Designing a small binder for purine-nucleoside phosphorylase

The target is purine-nucleoside phosphorylase, an enzyme of purine salvage.

Target sequence: MKALGASRLLLSNAAGCMNMDWKKGDLMLVDDHINLLPEDPLHGPNDSAKGPHFPDMSEAYTSDLKDKIVQMAAELNVELRRGIYAAVQGPNLETAAEYRMLKSLGADAVGMSTVPEVKVANHIGLPCAAISVLTDMCNPDALEPVDIQDIIATARTSEKALISLTLKFLENTHPS

Starting binder: MKFELDIPRDPDFSIANMKLIVPDTEDGSYAEIAFHNDFDGKPPYALLLRRDDGNKYKLVERLN

The two are predicted to dock like this:
Amino acid sequence: MKALGASRLLLSNAAGCMNMDWKKGDLMLVDDHINLLPEDPLHGPNDSAKGPHFPDMSEAYTSDLKDKIVQMAAELNVELRRGIYAAVQGPNLETAAEYRMLKSLGADAVGMSTVPEVKVANHIGLPCAAISVLTDMCNPDALEPVDIQDIIATARTSEKALISLTLKFLENTHPS
Amino acid sequence: MKFELDIPRDPDFSIANMKLIVPDTEDGSYAEIAFHNDFDGKPPYALLLRRDDGNKYKLVERLN
């Protein structure tokens, strides 16, 4: 553990939003995930020295870190959603039926990242949390062509809030 | 943004693909924020932050 030199991990990602009560640019704290990626091999052997043989995934996103992030968002007056992130294999965008399927499975957001890093973190006992930037609305009843420029512009509107949360998270992870 | 962090020049995906690594050091004096651009294969961009006397982290330098 000392050789890794890390005590906490905070990740961010861009995700399509399937919760129609939310808005583009909202930040979503990832409460848990649904992994639909192909089998994701961990590097090297399944070595018990690197982590438990059967990692406990019941708290894949560390509850203490999530609670602190919620408190910090409130202190910064940053609106923070909470929900389920689904990871799918890219680069294809989902069809309307696929969005309906993901939503029926309980997903609020969809992307192609994050889950492999969280699995590794849990394997080695590294506390972790993740925040999605909801860059586009994935309304299966009114699908629109992908607008890359709008996705970029949306991510930019969330930068200040996400940076503020990141810095405050860092301030809350040092010994007092 | 210029006042707090040096955001990567490619804004497309910089903050939405961030990894904050907090070192397992006793004083917690440094932290690294890495940004990745998954769309064009550019190398990661990283910032080194140092904790001041008021428990605020300030940009010290840009890492390769």

The starting design is a 64-residue minibinder that cannot be placed on the target with confidence. Every structure and binding outcome here is a prediction from a modelled interface, not a measurement. Each candidate makes two substitutions in the best design so far and is compared with it, so neither substitution can take the credit or blame alone.

Do Pro11 to Glu and Val22 to Gln, in a binder loop and its first strand, compromise recognition of the target? Neither old residue has a reliable contact.

Result: Yes, predicted recognition is compromised. The binder still has no settled position, so contacts cannot explain the decline.

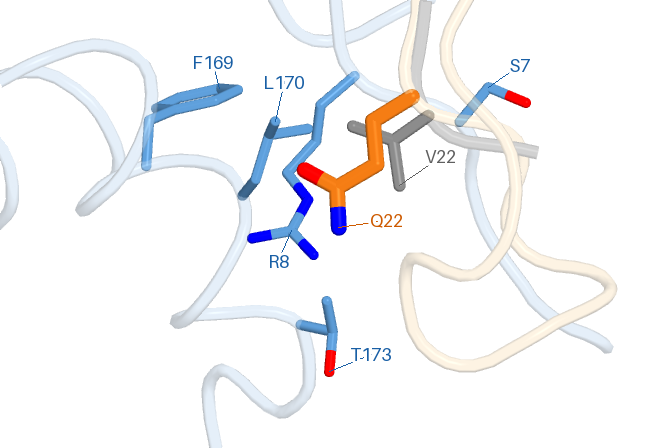
Val22 to Gln near target Arg8, Phe169 and Leu170, with the old side chain gray, the new one orange and target residues blue. Here and below, any dashes link polar atoms that lie close in one sampled model; the text counts only contacts that most of the models share.

In which direction do Met18 to Ile and Pro23 to Gln shift affinity? Both lie in the first strand of the still unplaced binder.

Result: Sharply upward, by prediction, and both are kept. Ile18 makes backbone hydrogen bonds with the target's strand at Ser12 and packs against its helix at Leu162 and Thr166, while Gln23 rests on target Ala6. Branched isoleucine favors strands and proline interrupts their hydrogen bonding, so both changes may help the two proteins pair strands.

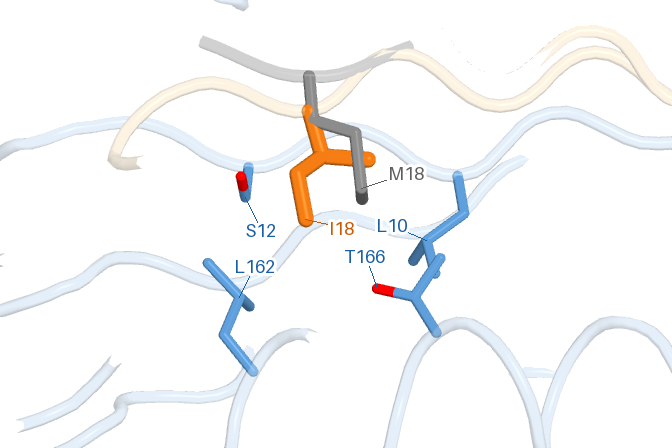
Met18 to Ile beside target Leu10, Ser12, Leu162 and Thr166.

Where does a candidate with Gln23 to Tyr and Asp24 to Tyr stand? Gln23 lies against target Ala6, and Asp24 hydrogen-bonds to target Ser7.

Result: Far behind in predicted binding. The tyrosines only graze the target, the Ser7 bond disappears, and binder Ile18 and Lys19 lose packing. Two large rings probably fit this end of the strand poorly.

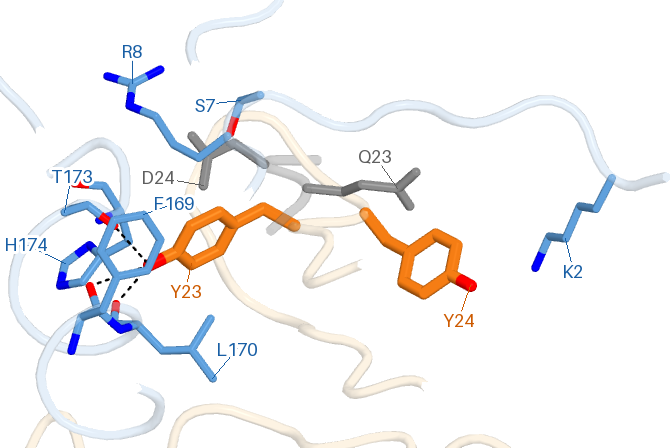
Gln23 to Tyr and Asp24 to Tyr near target Ser7, Arg8 and Leu170, with the old binder laid onto the new pose.

How would Pro11 to His and Lys56 to Phe change engagement? Pro11 has a backbone hydrogen bond to target Arg156, and Lys56, in the fourth strand, a salt bridge with target Glu171.

Result: Predicted engagement is about the same, and neither is adopted. His11 makes no lasting contact and Phe56 only brushes Glu171, suggesting that both lost interactions are dispensable.

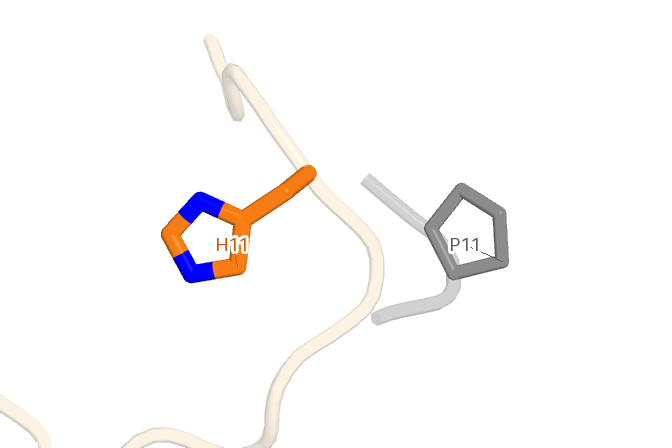
Pro11 to His, with the old binder laid onto the new pose and no target residue close enough to draw.

Do the loop substitutions Phe3 to Gln and Ser14 to Ala compromise recognition? Phe3 has no steady contact, while Ser14 touches target Ile152 and hydrogen-bonds to its backbone.

Result: No, predicted recognition improves, and both carry forward. Gln3 stays clear, but the binder's Ala14 nestles against target Ile152, Ala155 and Arg156, and binder Ile15 gains a backbone hydrogen bond to target Glu159. A methyl group may suit this helix face better than a hydroxyl.

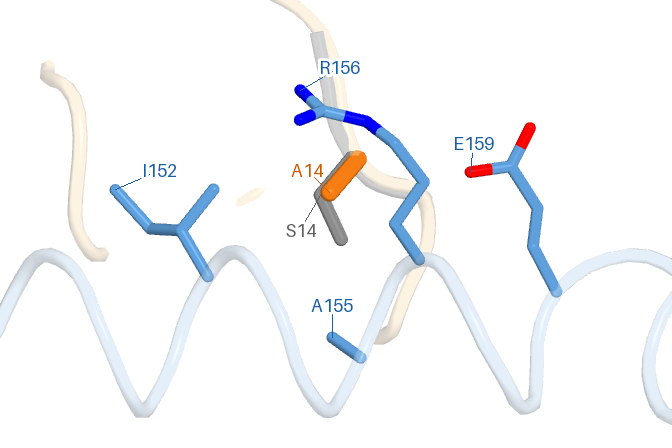
Ser14 to Ala beside target Ile152, Ala155, Arg156 and Glu159.

Which way do Ala16 to Gln and Asn55 to Phe move affinity? The backbone of loop residue Ala16 bonds to target Ser12 and Asn13, and fourth-strand Asn55 bonds to target Glu171 and His174.

Result: Downward; affinity likely drops. Gln16 touches the target's Ala14 but loses the Asn13 bond, Phe55 holds nothing, and binder Arg9 loses its salt bridge with target Glu159. Position 16 may have little room for a longer side chain.

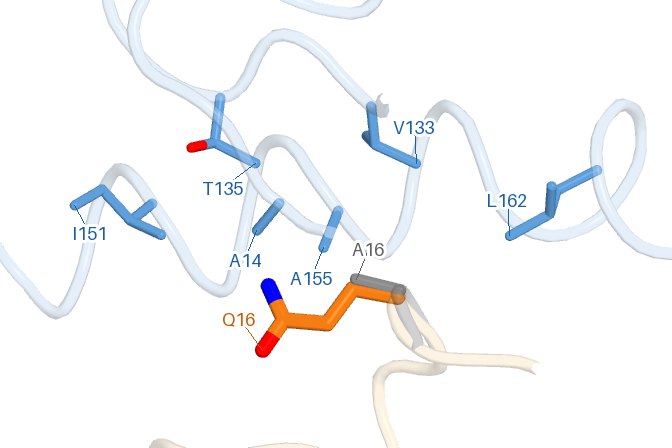
Ala16 to Gln near target Ala14, Val133 and Leu162.

Where does the candidate with Arg9 to Met and Tyr57 to Gln stand? Loop residue Arg9 pairs with target Glu159, while fourth-strand Tyr57 lies against target Leu170 and His174, hydrogen-bonding to the latter.

Result: Far behind, as modelled. Met9 touches target Glu159 and Ile163 but cannot form a salt bridge, and Gln57 loses contact. Giving up both a charge pair and a well-seated ring probably accounts for this.

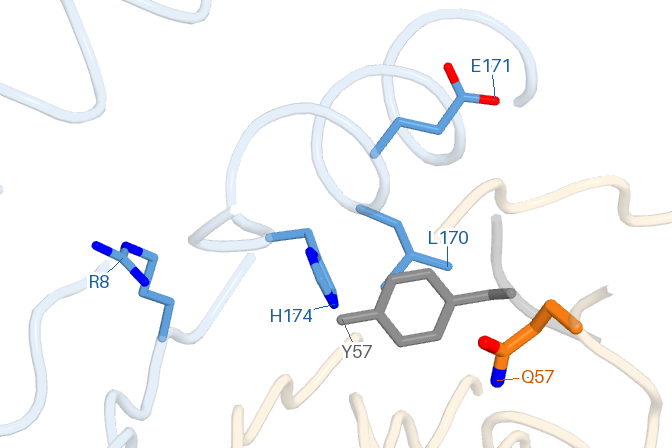
Tyr57 to Gln near target Leu170, Glu171 and His174.

What do Ile21 to Leu and Arg51 to Leu do to engagement? First-strand Ile21 just grazes target Arg8 and Leu9, and third-strand Arg51 touches and hydrogen-bonds to target His174.

Result: They strengthen predicted engagement and are kept. Leu21 settles onto target Leu9, and Leu51 stays against His174. Better hydrophobic fit may outweigh the lost polar contacts, which include those from binder Asn55 and Lys56 to target Glu171.

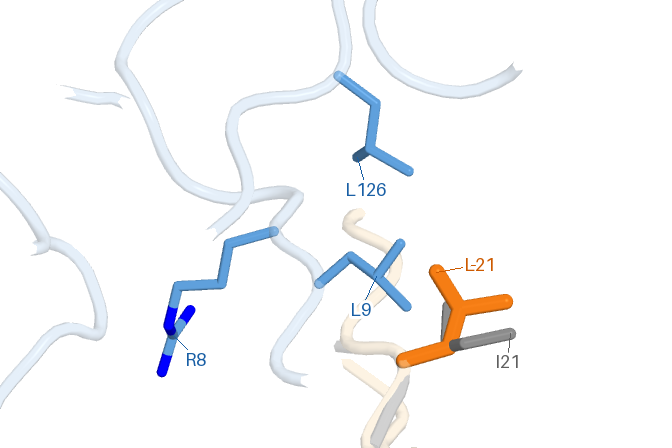
Ile21 to Leu beside target Arg8, Leu9 and Leu126.

Do Asn17 to Phe and Val22 to Glu, both in the first strand, compromise recognition? Asn17 skims target Ser12 through Ala14, and Val22 pairs backbones with target Arg8 and rests against it.

Result: Yes, predicted recognition suffers. Phe17 lies against target Asn13 and Ala14, and Glu22 adds a salt bridge with Arg8 and bonds to target Ser7 and Thr173. These gains do not explain the decline, although binder Ile18 does lose touch with target Thr166.

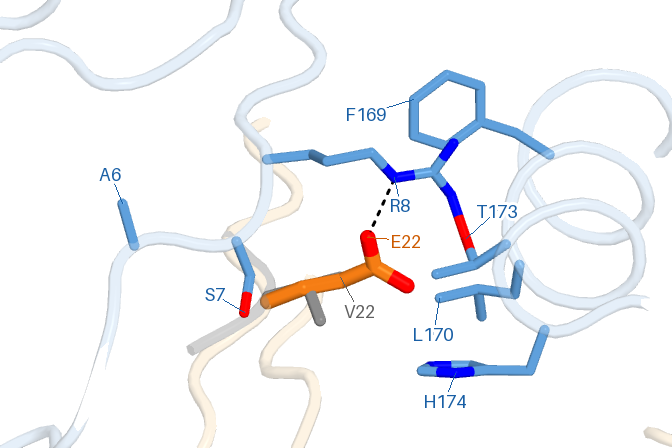
Val22 to Glu near target Ser7, Arg8, Leu170 and Thr173.

In which direction do Pro8 to Asn and Asn55 to Glu shift affinity? Loop residue Pro8 hardly reaches target Glu159, and Asn55 now rests on target His174.

Result: Downward; affinity likely falls. Neither new residue keeps a steady contact. Removing proline may also loosen the loop carrying binder Arg9.

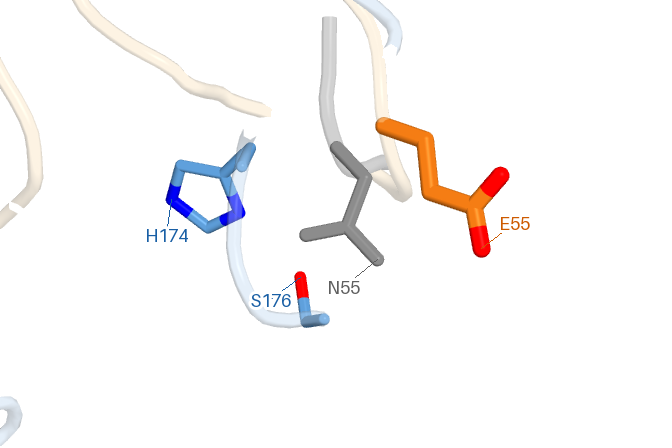
Asn55 to Glu near target His174 and Ser176.

Where do Ala31 to Ile and Tyr57 to Val leave the binder? Second-strand Ala31 touches target Leu170, while Tyr57 covers target Leu170 and His174 and has a backbone hydrogen bond to target Glu171.

Result: Far behind in predicted binding. Ile31 keeps Leu170, but Val57 loses contact, and binder Ile18 and Leu20 leave target Thr166. New salt bridges elsewhere do not compensate, and valine is probably too short to replace the ring.

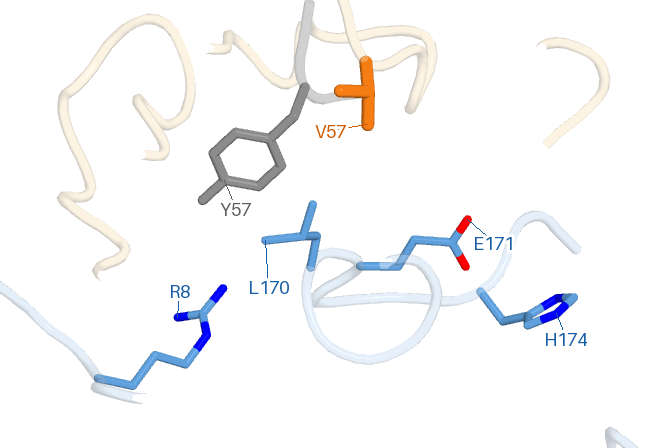
Tyr57 to Val near target Leu170, Glu171 and His174.

How would Val22 to Trp and Asp40 to Val change engagement? Val22 pairs with target Arg8, and loop residue Asp40 leans on target Ile152.

Result: They weaken it in the model. Trp22 spreads across target Arg8, Leu10, Phe169, Leu170 and Thr173, but binder Leu20 loses target Thr166 and Phe169, and Val40 makes no contact. The large ring may gain its surface at Leu20's expense.

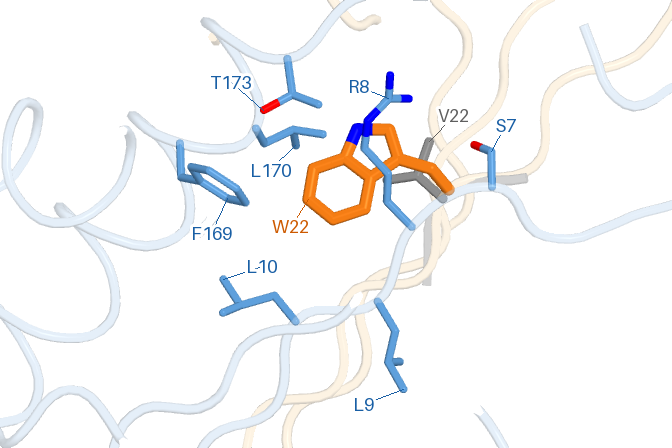
Val22 to Trp among target Arg8, Leu10, Phe169, Leu170 and Thr173.

Do Asp24 to Asn and Asp38 to Met compromise recognition? Asp24 touches target Ala6 and has a backbone hydrogen bond to target Ser7, while loop residue Asp38 has no steady partner.

Result: No, predicted recognition improves, and both are retained. Asn24 preserves the Ser7 bond, Met38 reaches target Ala155, and binder Met1 and Arg9 gain packing. Methionine plausibly extends the nonpolar contact with that helix.

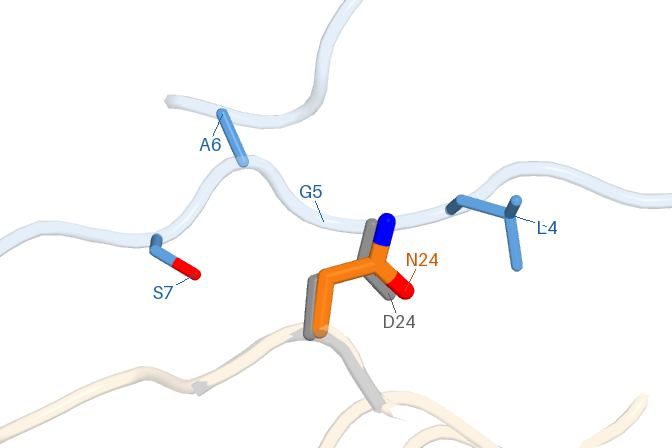
Asp24 to Asn beside target Leu4, Gly5, Ala6 and Ser7.

Which way do the loop substitutions Met1 to Gly and Ile15 to Tyr move affinity? Met1 lies on target Glu171, and Ile15 packs against target Glu159 and bonds to it through the backbone.

Result: Downward; affinity likely drops. Gly1 loses contact, Tyr15 keeps the packing without the bond, and the binder's Ala14 slips off target Ala155 and Arg156. The bulkier ring may displace the loop.

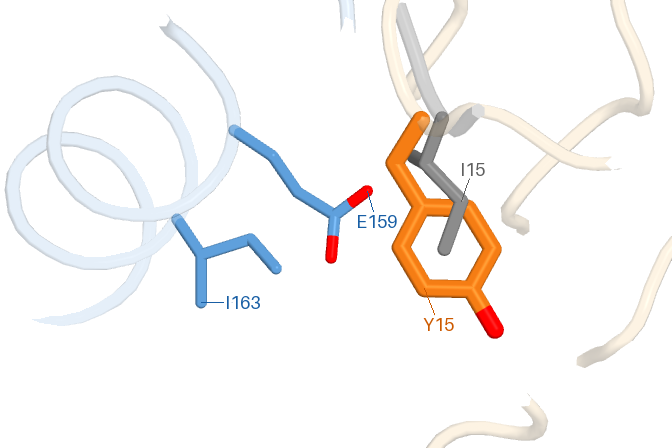
Ile15 to Tyr near target Glu159 and Ile163.

Where does the candidate with binder Ala14 to Phe and Ala16 to Glu stand? The first alanine sits against target Ile152, Ala155 and Arg156. The second bonds to target Ser12 and Asn13 and touches target Ala14 and Val133.

Result: Far behind in predicted binding, with no reliable placement left. These snug sites probably cannot take such large side chains.

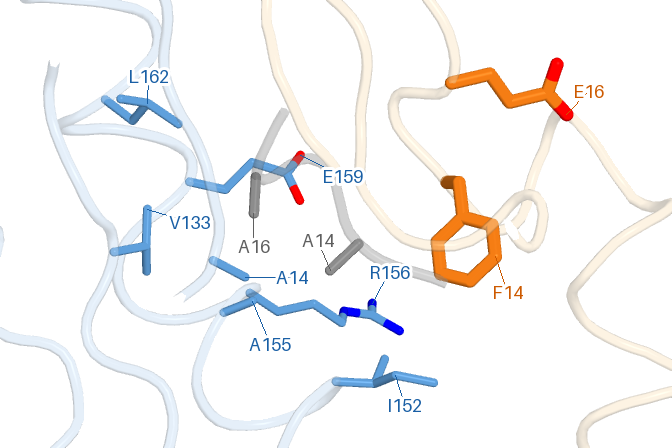
Ala14 to Phe and Ala16 to Glu near target Val133, Ile152, Ala155 and Arg156, with the candidate laid onto the earlier design's pose.

How would Pro11 to Ile and Tyr57 to Phe change engagement? Pro11 has its backbone bond to target Arg156, and Tyr57 rests on target Leu170.

Result: They greatly weaken predicted engagement. Phe57 still touches Leu170, but Ile11 scarcely reaches Arg156, and binder Arg9 and Ile15 lose contacts with target Glu159. Since histidine at 11 is tolerated, either isoleucine in particular disturbs the loop or the tyrosine hydroxyl matters in a way the contacts do not show.

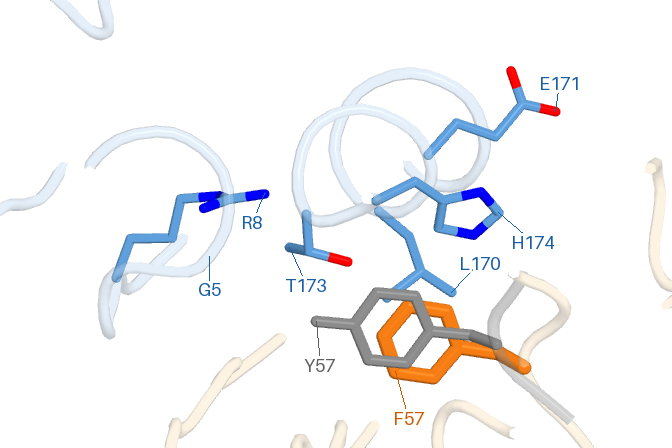
Tyr57 to Phe near target Leu170, Glu171 and His174.

Do the loop substitutions Gln3 to Leu and Asp12 to Leu compromise recognition? Gln3 has no steady contact, and Asp12 only brushes target Ile152 and Arg156.

Result: Yes, predicted recognition is severely compromised, and the binder sits differently. Neither leucine holds the target, so direct contacts explain little. Exposed hydrophobic groups may alter the loop's shape.

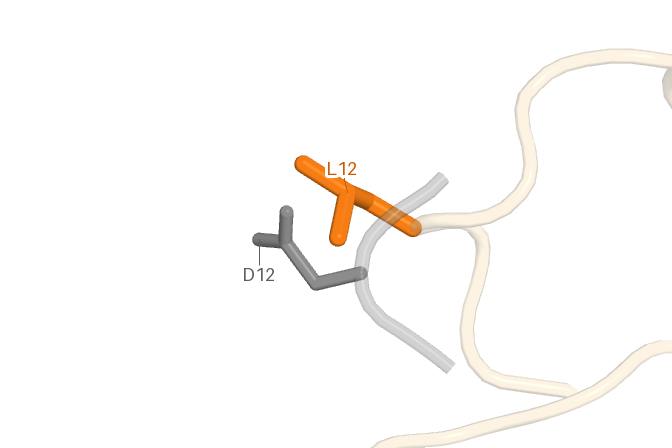
Asp12 to Leu, with the old binder laid onto the new pose and no target residue close enough to draw.

In which direction do Ile18 to Leu and Lys19 to Phe shift affinity? Ile18 pairs with target Ser12 and packs against target Leu162 and Thr166, while its strand neighbor Lys19 lies along target Leu9 and Leu11.

Result: Steeply downward, by prediction, and the binder can no longer be placed confidently. Leucine, like the original methionine, lacks isoleucine's branch next to the backbone, which may matter here, though Phe19 could equally be responsible.

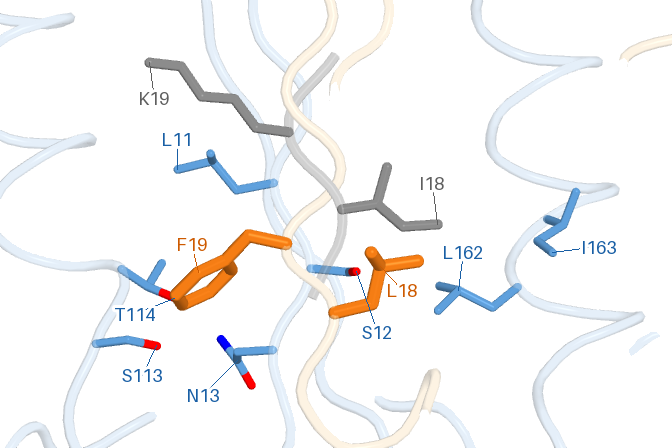
Ile18 to Leu and Lys19 to Phe near target Leu11, Ser12 and Leu162, with the candidate laid onto the earlier design's pose.

The best design overall carries Phe3 to Gln, Ser14 to Ala, Met18 to Ile, Ile21 to Leu, Pro23 to Gln, Asp24 to Asn, Asp38 to Met and Arg51 to Leu. Its modelled interface is confident, and its predicted binding far exceeds that of the start.

Final binder: MKQELDIPRDPDFAIANIKLLVQNTEDGSYAEIAFHNMFDGKPPYALLLRLDDGNKYKLVERLN

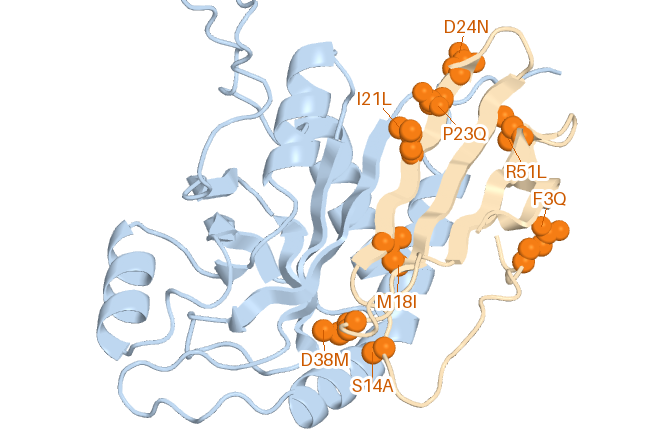
The final complex, with the target pale blue, the binder pale orange and side chains that differ from the start as orange spheres.

The predictions favor a binder that pairs backbones with the target's strand from Ser7 to Asn13 and lays nonpolar side chains on the neighboring helices. On the binder's strand, that means Ile18 against target Leu162 and Thr166, Leu20 against target Thr166, Phe169 and Leu170, Lys19 and Leu21 against target Leu9, and a compact valine at 22. In its loops, they favor alanines at 14 and 16, Arg9 and Ile15 facing target Glu159, and hydrophobic Met38 and Phe39 on the target helix from Ile148 to Ala155. Binder Tyr57, on target Leu170, is worth keeping, since every candidate replacing it falls far behind.

The predictions disfavor bulk at binder positions 14 to 16, paired rings at 23 and 24, and paired leucines at 3 and 12. Added salt bridges or larger side chains appear to be a poor trade when they cost the packing of binder Ile18 and Leu20.